The target is a bacterial histidine phosphatase family protein.

Target sequence: MDGGVFLLVAFIRHGESELNRQGVLDGNSEAGLTEQGILQCMQLGQWIRHNLAEEAVIFSSPMRRARESAEYIRTAIAGKIYIDDRLGEAEFGHLQGKSVTDIDWDAEIGKSGVESAAHIRRRAYQFLEDQCKANQDKLVLVVTHGSFIRYLFSMIDSKFDLKCPVKNGSISLVEYQKPFGYRNAGFNITEFE

Starting nanobody, numbered sequentially like the target: QVQLQESGGGLVQPGGSLRLSCAASGSFFFYGVMGWYRQAPGKQRELVAAIKFGGSTKYADSVKGRFTISRDNAKNTVYLQMNSLKPEDTAVYYCTAKDPATGTEYWGQGTQVTVSS

All structures and binding outcomes described here were computed, not measured.

The first variant, K52H in the binder's CDR2, made the modelled interaction much weaker. The lysine had hydrogen-bonded to the backbone of target R49, lain against H50 and L52, and formed a salt bridge with E54. Histidine, shorter and mostly uncharged, probably could not replace it, though no reliable pose emerged to confirm this.

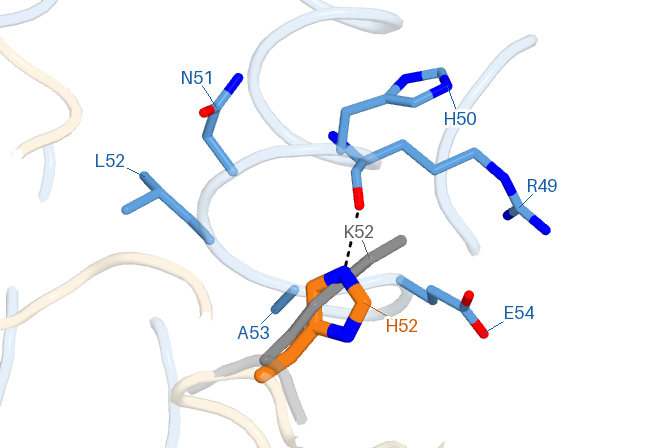
K52H near target R49, H50, L52 and E54, with the old side chain in gray, the new one in orange and target residues in blue. In every panel, a dashed line is a polar contact in that particular model; the text goes by what most predictions agree on, which may be fewer bonds.

Y31L+G32L, in CDR1, was predicted to be very harmful. Binder Y31 had rested on target L8, L52, L173 and A185 and hydrogen-bonded to the A185 backbone, while G32 only grazed target N51. Replacing the glycine may have crowded or reshaped the loop, but the variant could not be placed with confidence, and neither substitution was tested alone.

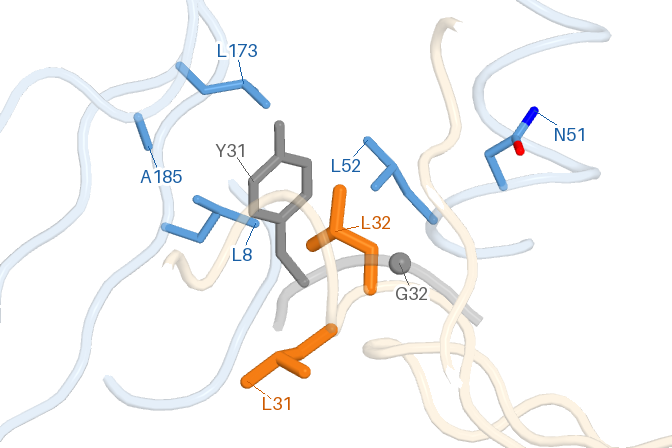
Y31L+G32L laid onto the earlier pose, near target L8, N51, L52, L173 and A185.

With F29Y+G54Y, the modelled interaction weakened sharply. Binder F29 in CDR1 had touched target F6, and G54 in CDR2 had made a backbone-to-backbone hydrogen bond with target L52. Such a close approach may leave little room for a ring, although the new pose was too uncertain to tell.

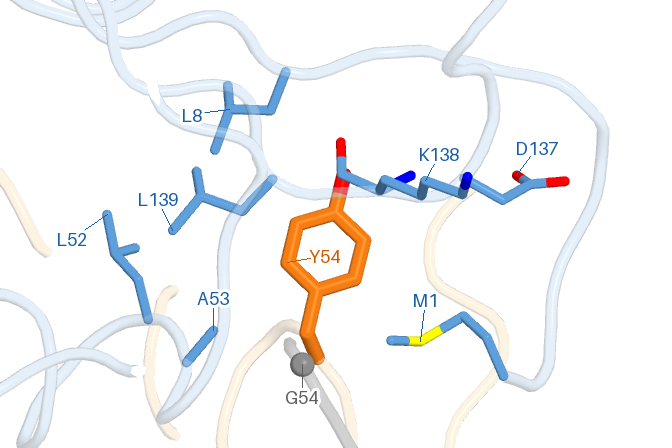
G54Y near target L52, A53, D137, K138 and L139.

S27A+P100A was predicted to be harmless, but brought no gain. In CDR1, position 27 traded contact with target F180 for a backbone hydrogen bond to R183. In CDR3, alanine kept the proline's contact with target W47 but lost N51. Binder Y31 also exchanged several partners for target E175. These changes apparently balanced out, and the starting nanobody remained the best design so far.

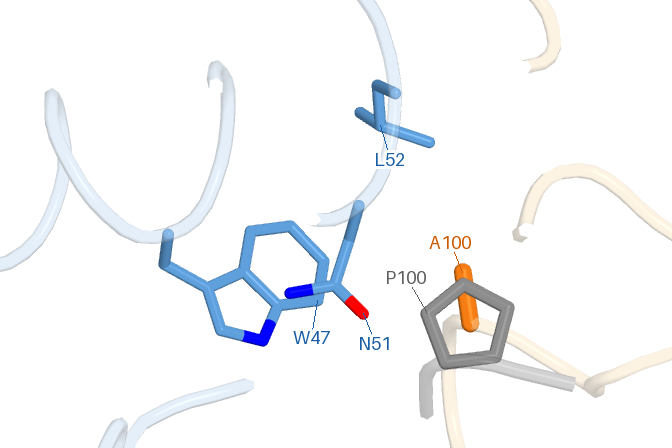
P100A beside target W47, N51 and L52.

The modelled interaction got weaker with S27K+G54N. The original residues had touched target F180 and bonded to the L52 backbone, respectively, and their replacements had no dependable pose. Glycine permits backbone shapes that most residues find difficult, which could matter at binder position 54.

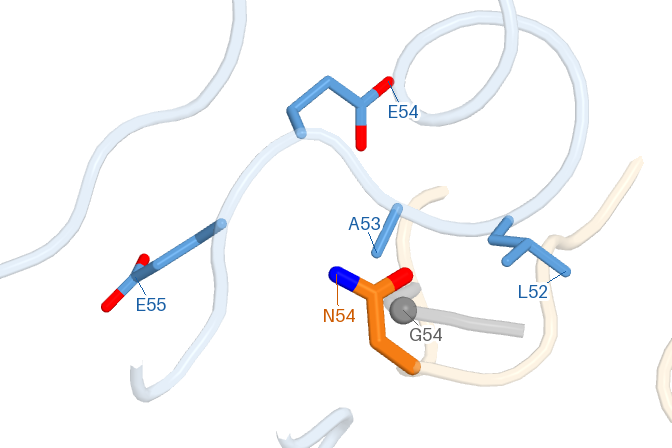
G54N beside target L52, A53, E54 and E55.

G54L+P100S was predicted to be strongly harmful. It altered both the glycine bonded to target L52 and the proline lying against target W47 and N51, and the pose was again uncertain. Aromatic, polar and aliphatic replacements of binder G54 had now all accompanied losses. This suggested a need for glycine, although each had come with another substitution.

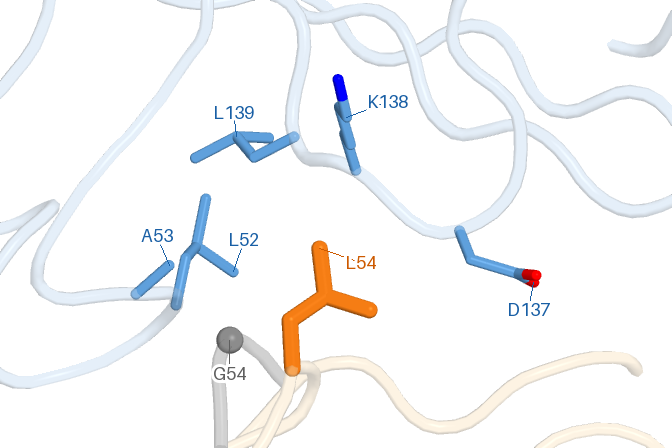
G54L near target L52, A53, D137, K138 and L139.

F29S strengthened the modelled interaction. The binder gave up a ring contact with target F6 and gained a hydrogen bond from the serine to E175, on a target strand. A small hydroxyl group evidently suited the neighborhood of this acidic side chain. The variant became the best design so far.

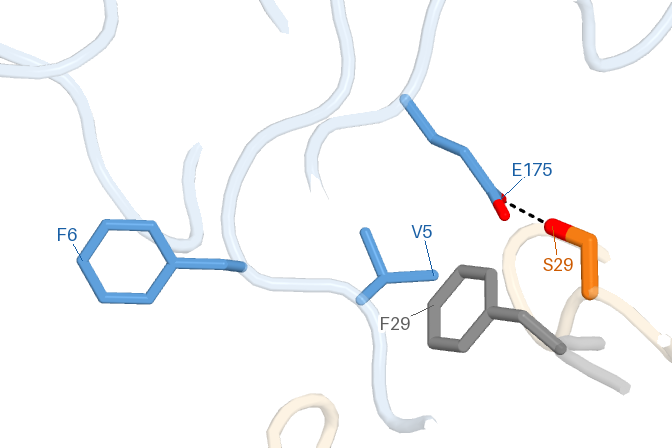
F29S near target V5, F6 and E175.

Made on that design, S29A+A101M was predicted to be harmful. Alanine at binder position 29 could not hydrogen-bond to target E175 and only brushed it. In CDR3, methionine kept the contact of A101 with target I189 and also reached W47, L173 and G186. The lost bond or an awkward methionine fit could have been responsible; either way, broader contact did not guarantee improvement.

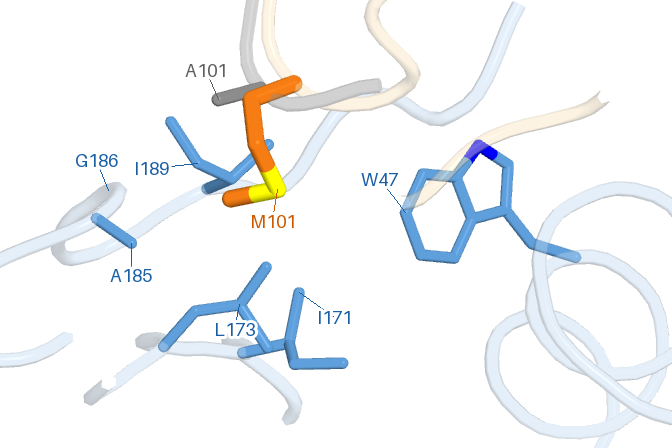
A101M among target W47, I171, L173, A185, G186 and I189.

S27K+Y31K left the modelled interaction about as strong as before. Binder position 27 went from skimming target R183 to resting on F180. K31 still touched target L8 and A185, presumably through its hydrocarbon stem, but lost L52, L173 and the bond to the A185 backbone. The tyrosine thus seemed replaceable, at least in this pairing. The variant was not kept.

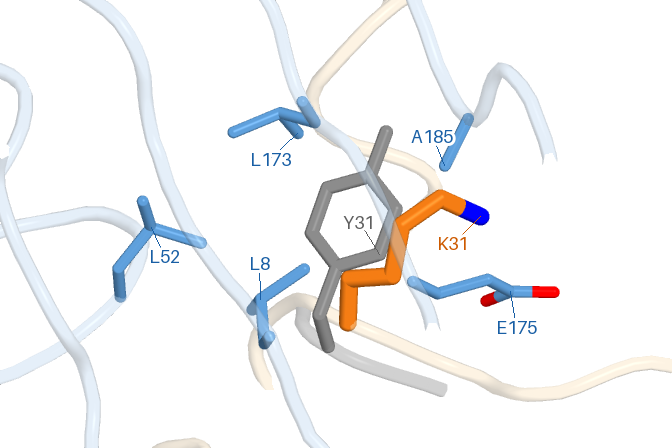
Y31K near target L8, L52, L173, E175 and A185.

Y31F+D99S was predicted to be helpful. The pose shifted, and F31 kept none of the tyrosine's contacts in any steady way. Position 99 in CDR3 had no consistent target partner before or after. Elsewhere, binder F28 gained contact with target E175 and R183, and binder F30 with target F6, while the bond from binder S29 to target E175 disappeared. The benefit was presumably indirect and could not be assigned to either substitution. Both were carried forward in the new best design so far.

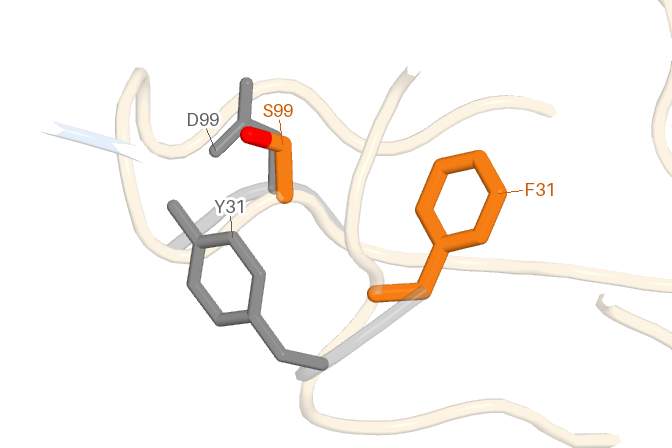
Y31F+D99S with the old binder laid onto the new pose and no target residue close enough to be drawn.

S56G+P100R made the modelled interaction far weaker. Position 56 in CDR2 was only marginally in touch with target E54 as either residue. Binder P100, however, had now been lying against target W47, L52 and L173, and arginine retained only L173. Binder F28, F30 and F53 lost contacts too. A charge on this hydrophobic patch was the likelier cause, though the glycine might also have loosened CDR2.

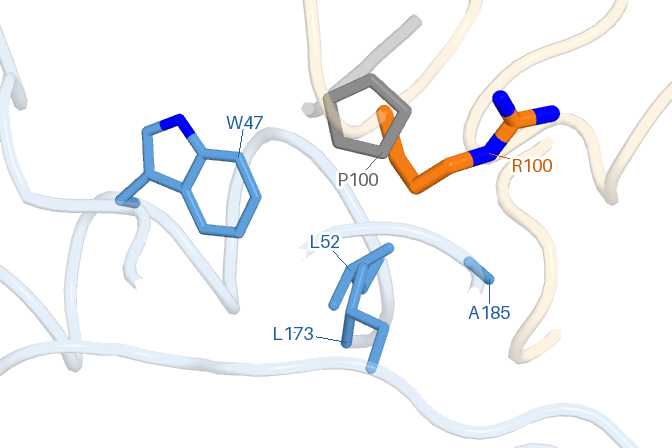
P100R near target W47, L52, L173 and A185.

The CDR1 substitution F30K was predicted to be harmful. The phenylalanine had sat among target F6, L8, L52 and L173. Lysine kept F6 and formed hydrogen bonds with Q177 and, through its own backbone, E175, but it left the leucines. The polar gains apparently did not repay the lost hydrophobic packing.

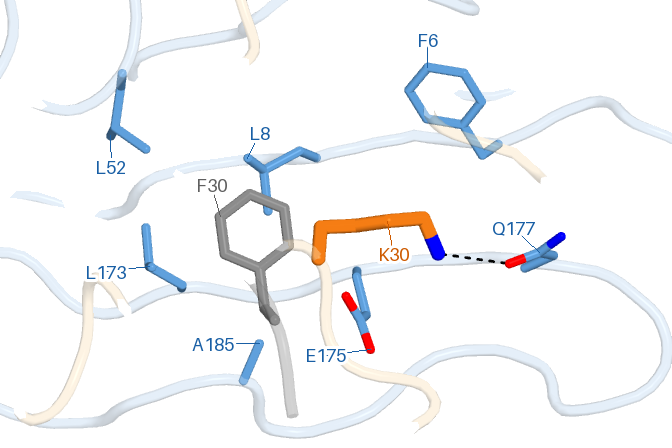
F30K near target F6, L8, L52, L173, E175 and Q177.

With F30W, the modelled interaction became much weaker. Tryptophan preserved the phenylalanine's contacts and added packing and a hydrogen bond with target E175, which binder F28 no longer touched. The contacts alone did not explain so large a loss. The bigger ring may have strained the fit.

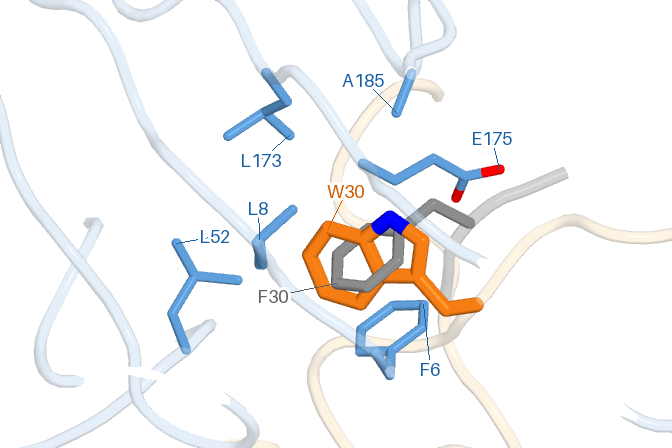
F30W among target F6, L8, L52, L173 and E175.

K52D was predicted to be very harmful. Binder K52's bond to the target R49 backbone and its salt bridge with E54 both vanished. The aspartate touched target A53 and bonded to the E54 backbone, but brought like charges together. Binder G54 also lost its backbone bond to target L52. Together with K52H, this suggested that the site called for a long, positively charged side chain.

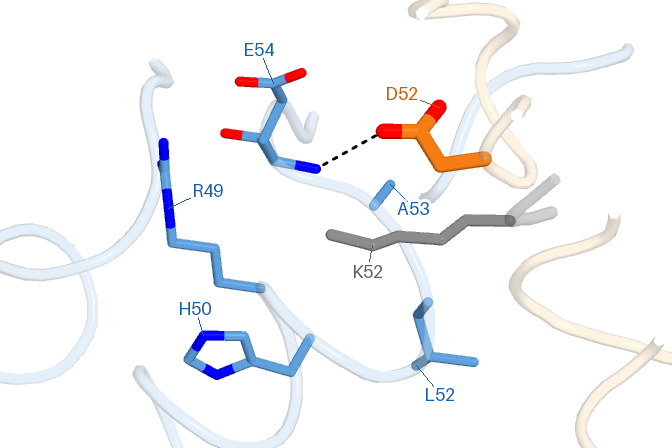
K52D near target R49, H50, L52, A53 and E54.

The modelled interaction got stronger with F30I+P100F. Isoleucine kept target L8 and L173, released F6 and L52, and added A185. F100 retained the proline's partners, target W47, L52 and L173, and extended to N51, I171 and I189. Binder K98 gained a hydrogen bond to target N51, and framework residue A74 met target F6. The ring plausibly filled the hydrophobic patch between the target's helix and strands more completely, though the substitutions were not tested separately. This became the best design so far.

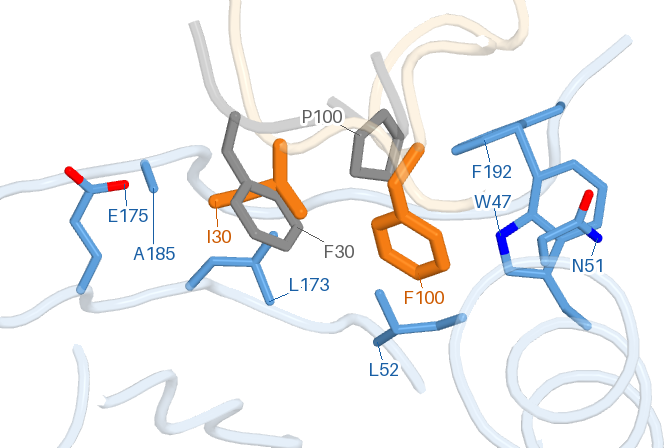
F30I+P100F near target W47, N51, L52, L173, E175 and A185.

F100Y weakened the modelled interaction greatly. The tyrosine hydrogen-bonded to the backbone of target A185 but lost N51 and I171. Binder K98 also lost its bond to target N51, and binder A101 its contact with target I189. Accommodating the hydroxyl probably displaced the ring and its neighbors, at a cost the new bond could not cover.

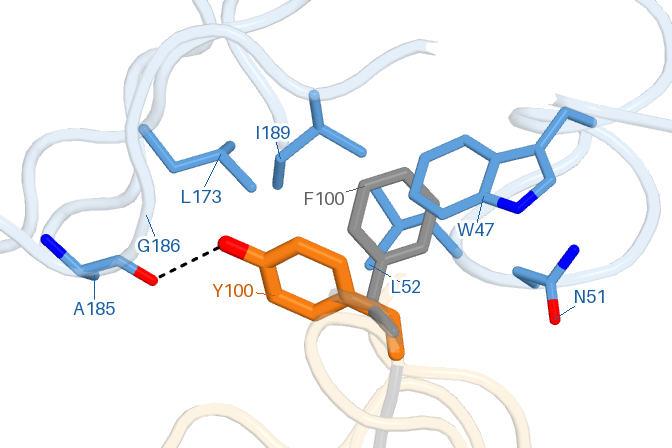
F100Y near target W47, N51, L52, L173, A185 and I189.

The best design overall therefore carried F29S, F30I, Y31F, D99S and P100F. Its modelled interaction was much stronger than that of the starting nanobody, and its interface was predicted with confidence.

Final sequence: QVQLQESGGGLVQPGGSLRLSCAASGSFSIFGVMGWYRQAPGKQRELVAAIKFGGSTKYADSVKGRFTISRDNAKNTVYLQMNSLKPEDTAVYYCTAKSFATGTEYWGQGTQVTVSS

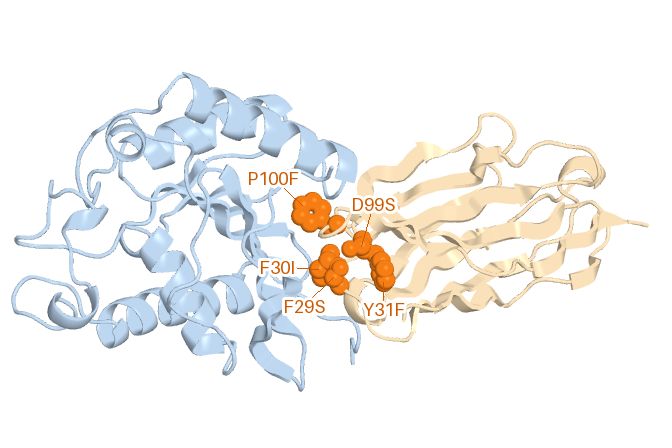
The final complex, with the target in pale blue, the binder in pale orange and the side chains that differ from the start as orange spheres.

The predictions favored a binder that covered the target's hydrophobic surface with well-fitted nonpolar side chains. Phenylalanine at binder position 100 spanned target W47, L52, I171, L173 and I189, with A101 also touching I189. Isoleucine at binder position 30 lay on target L8, L173 and A185. Binder F53, never varied, covered target F6, L8 and L52.

Around this core, the predictions favored lysine at binder position 52, reaching target E54 and the R49 backbone, and probably glycine at 54, bonded to the target L52 backbone. Binder V33 and K98 met target N51, and framework residues N73 and A74 met target F6. Serine was preferred to phenylalanine at binder position 29, although its hydrogen bond did not survive the shift in pose.

The choices to avoid, on these predictions, were histidine or aspartate at binder position 52, lysine or tryptophan at 30, tyrosine and probably arginine at 100, and probably any side chain at 54. Extra hydrogen bonds did not make up for a poorer fit on the hydrophobic surface.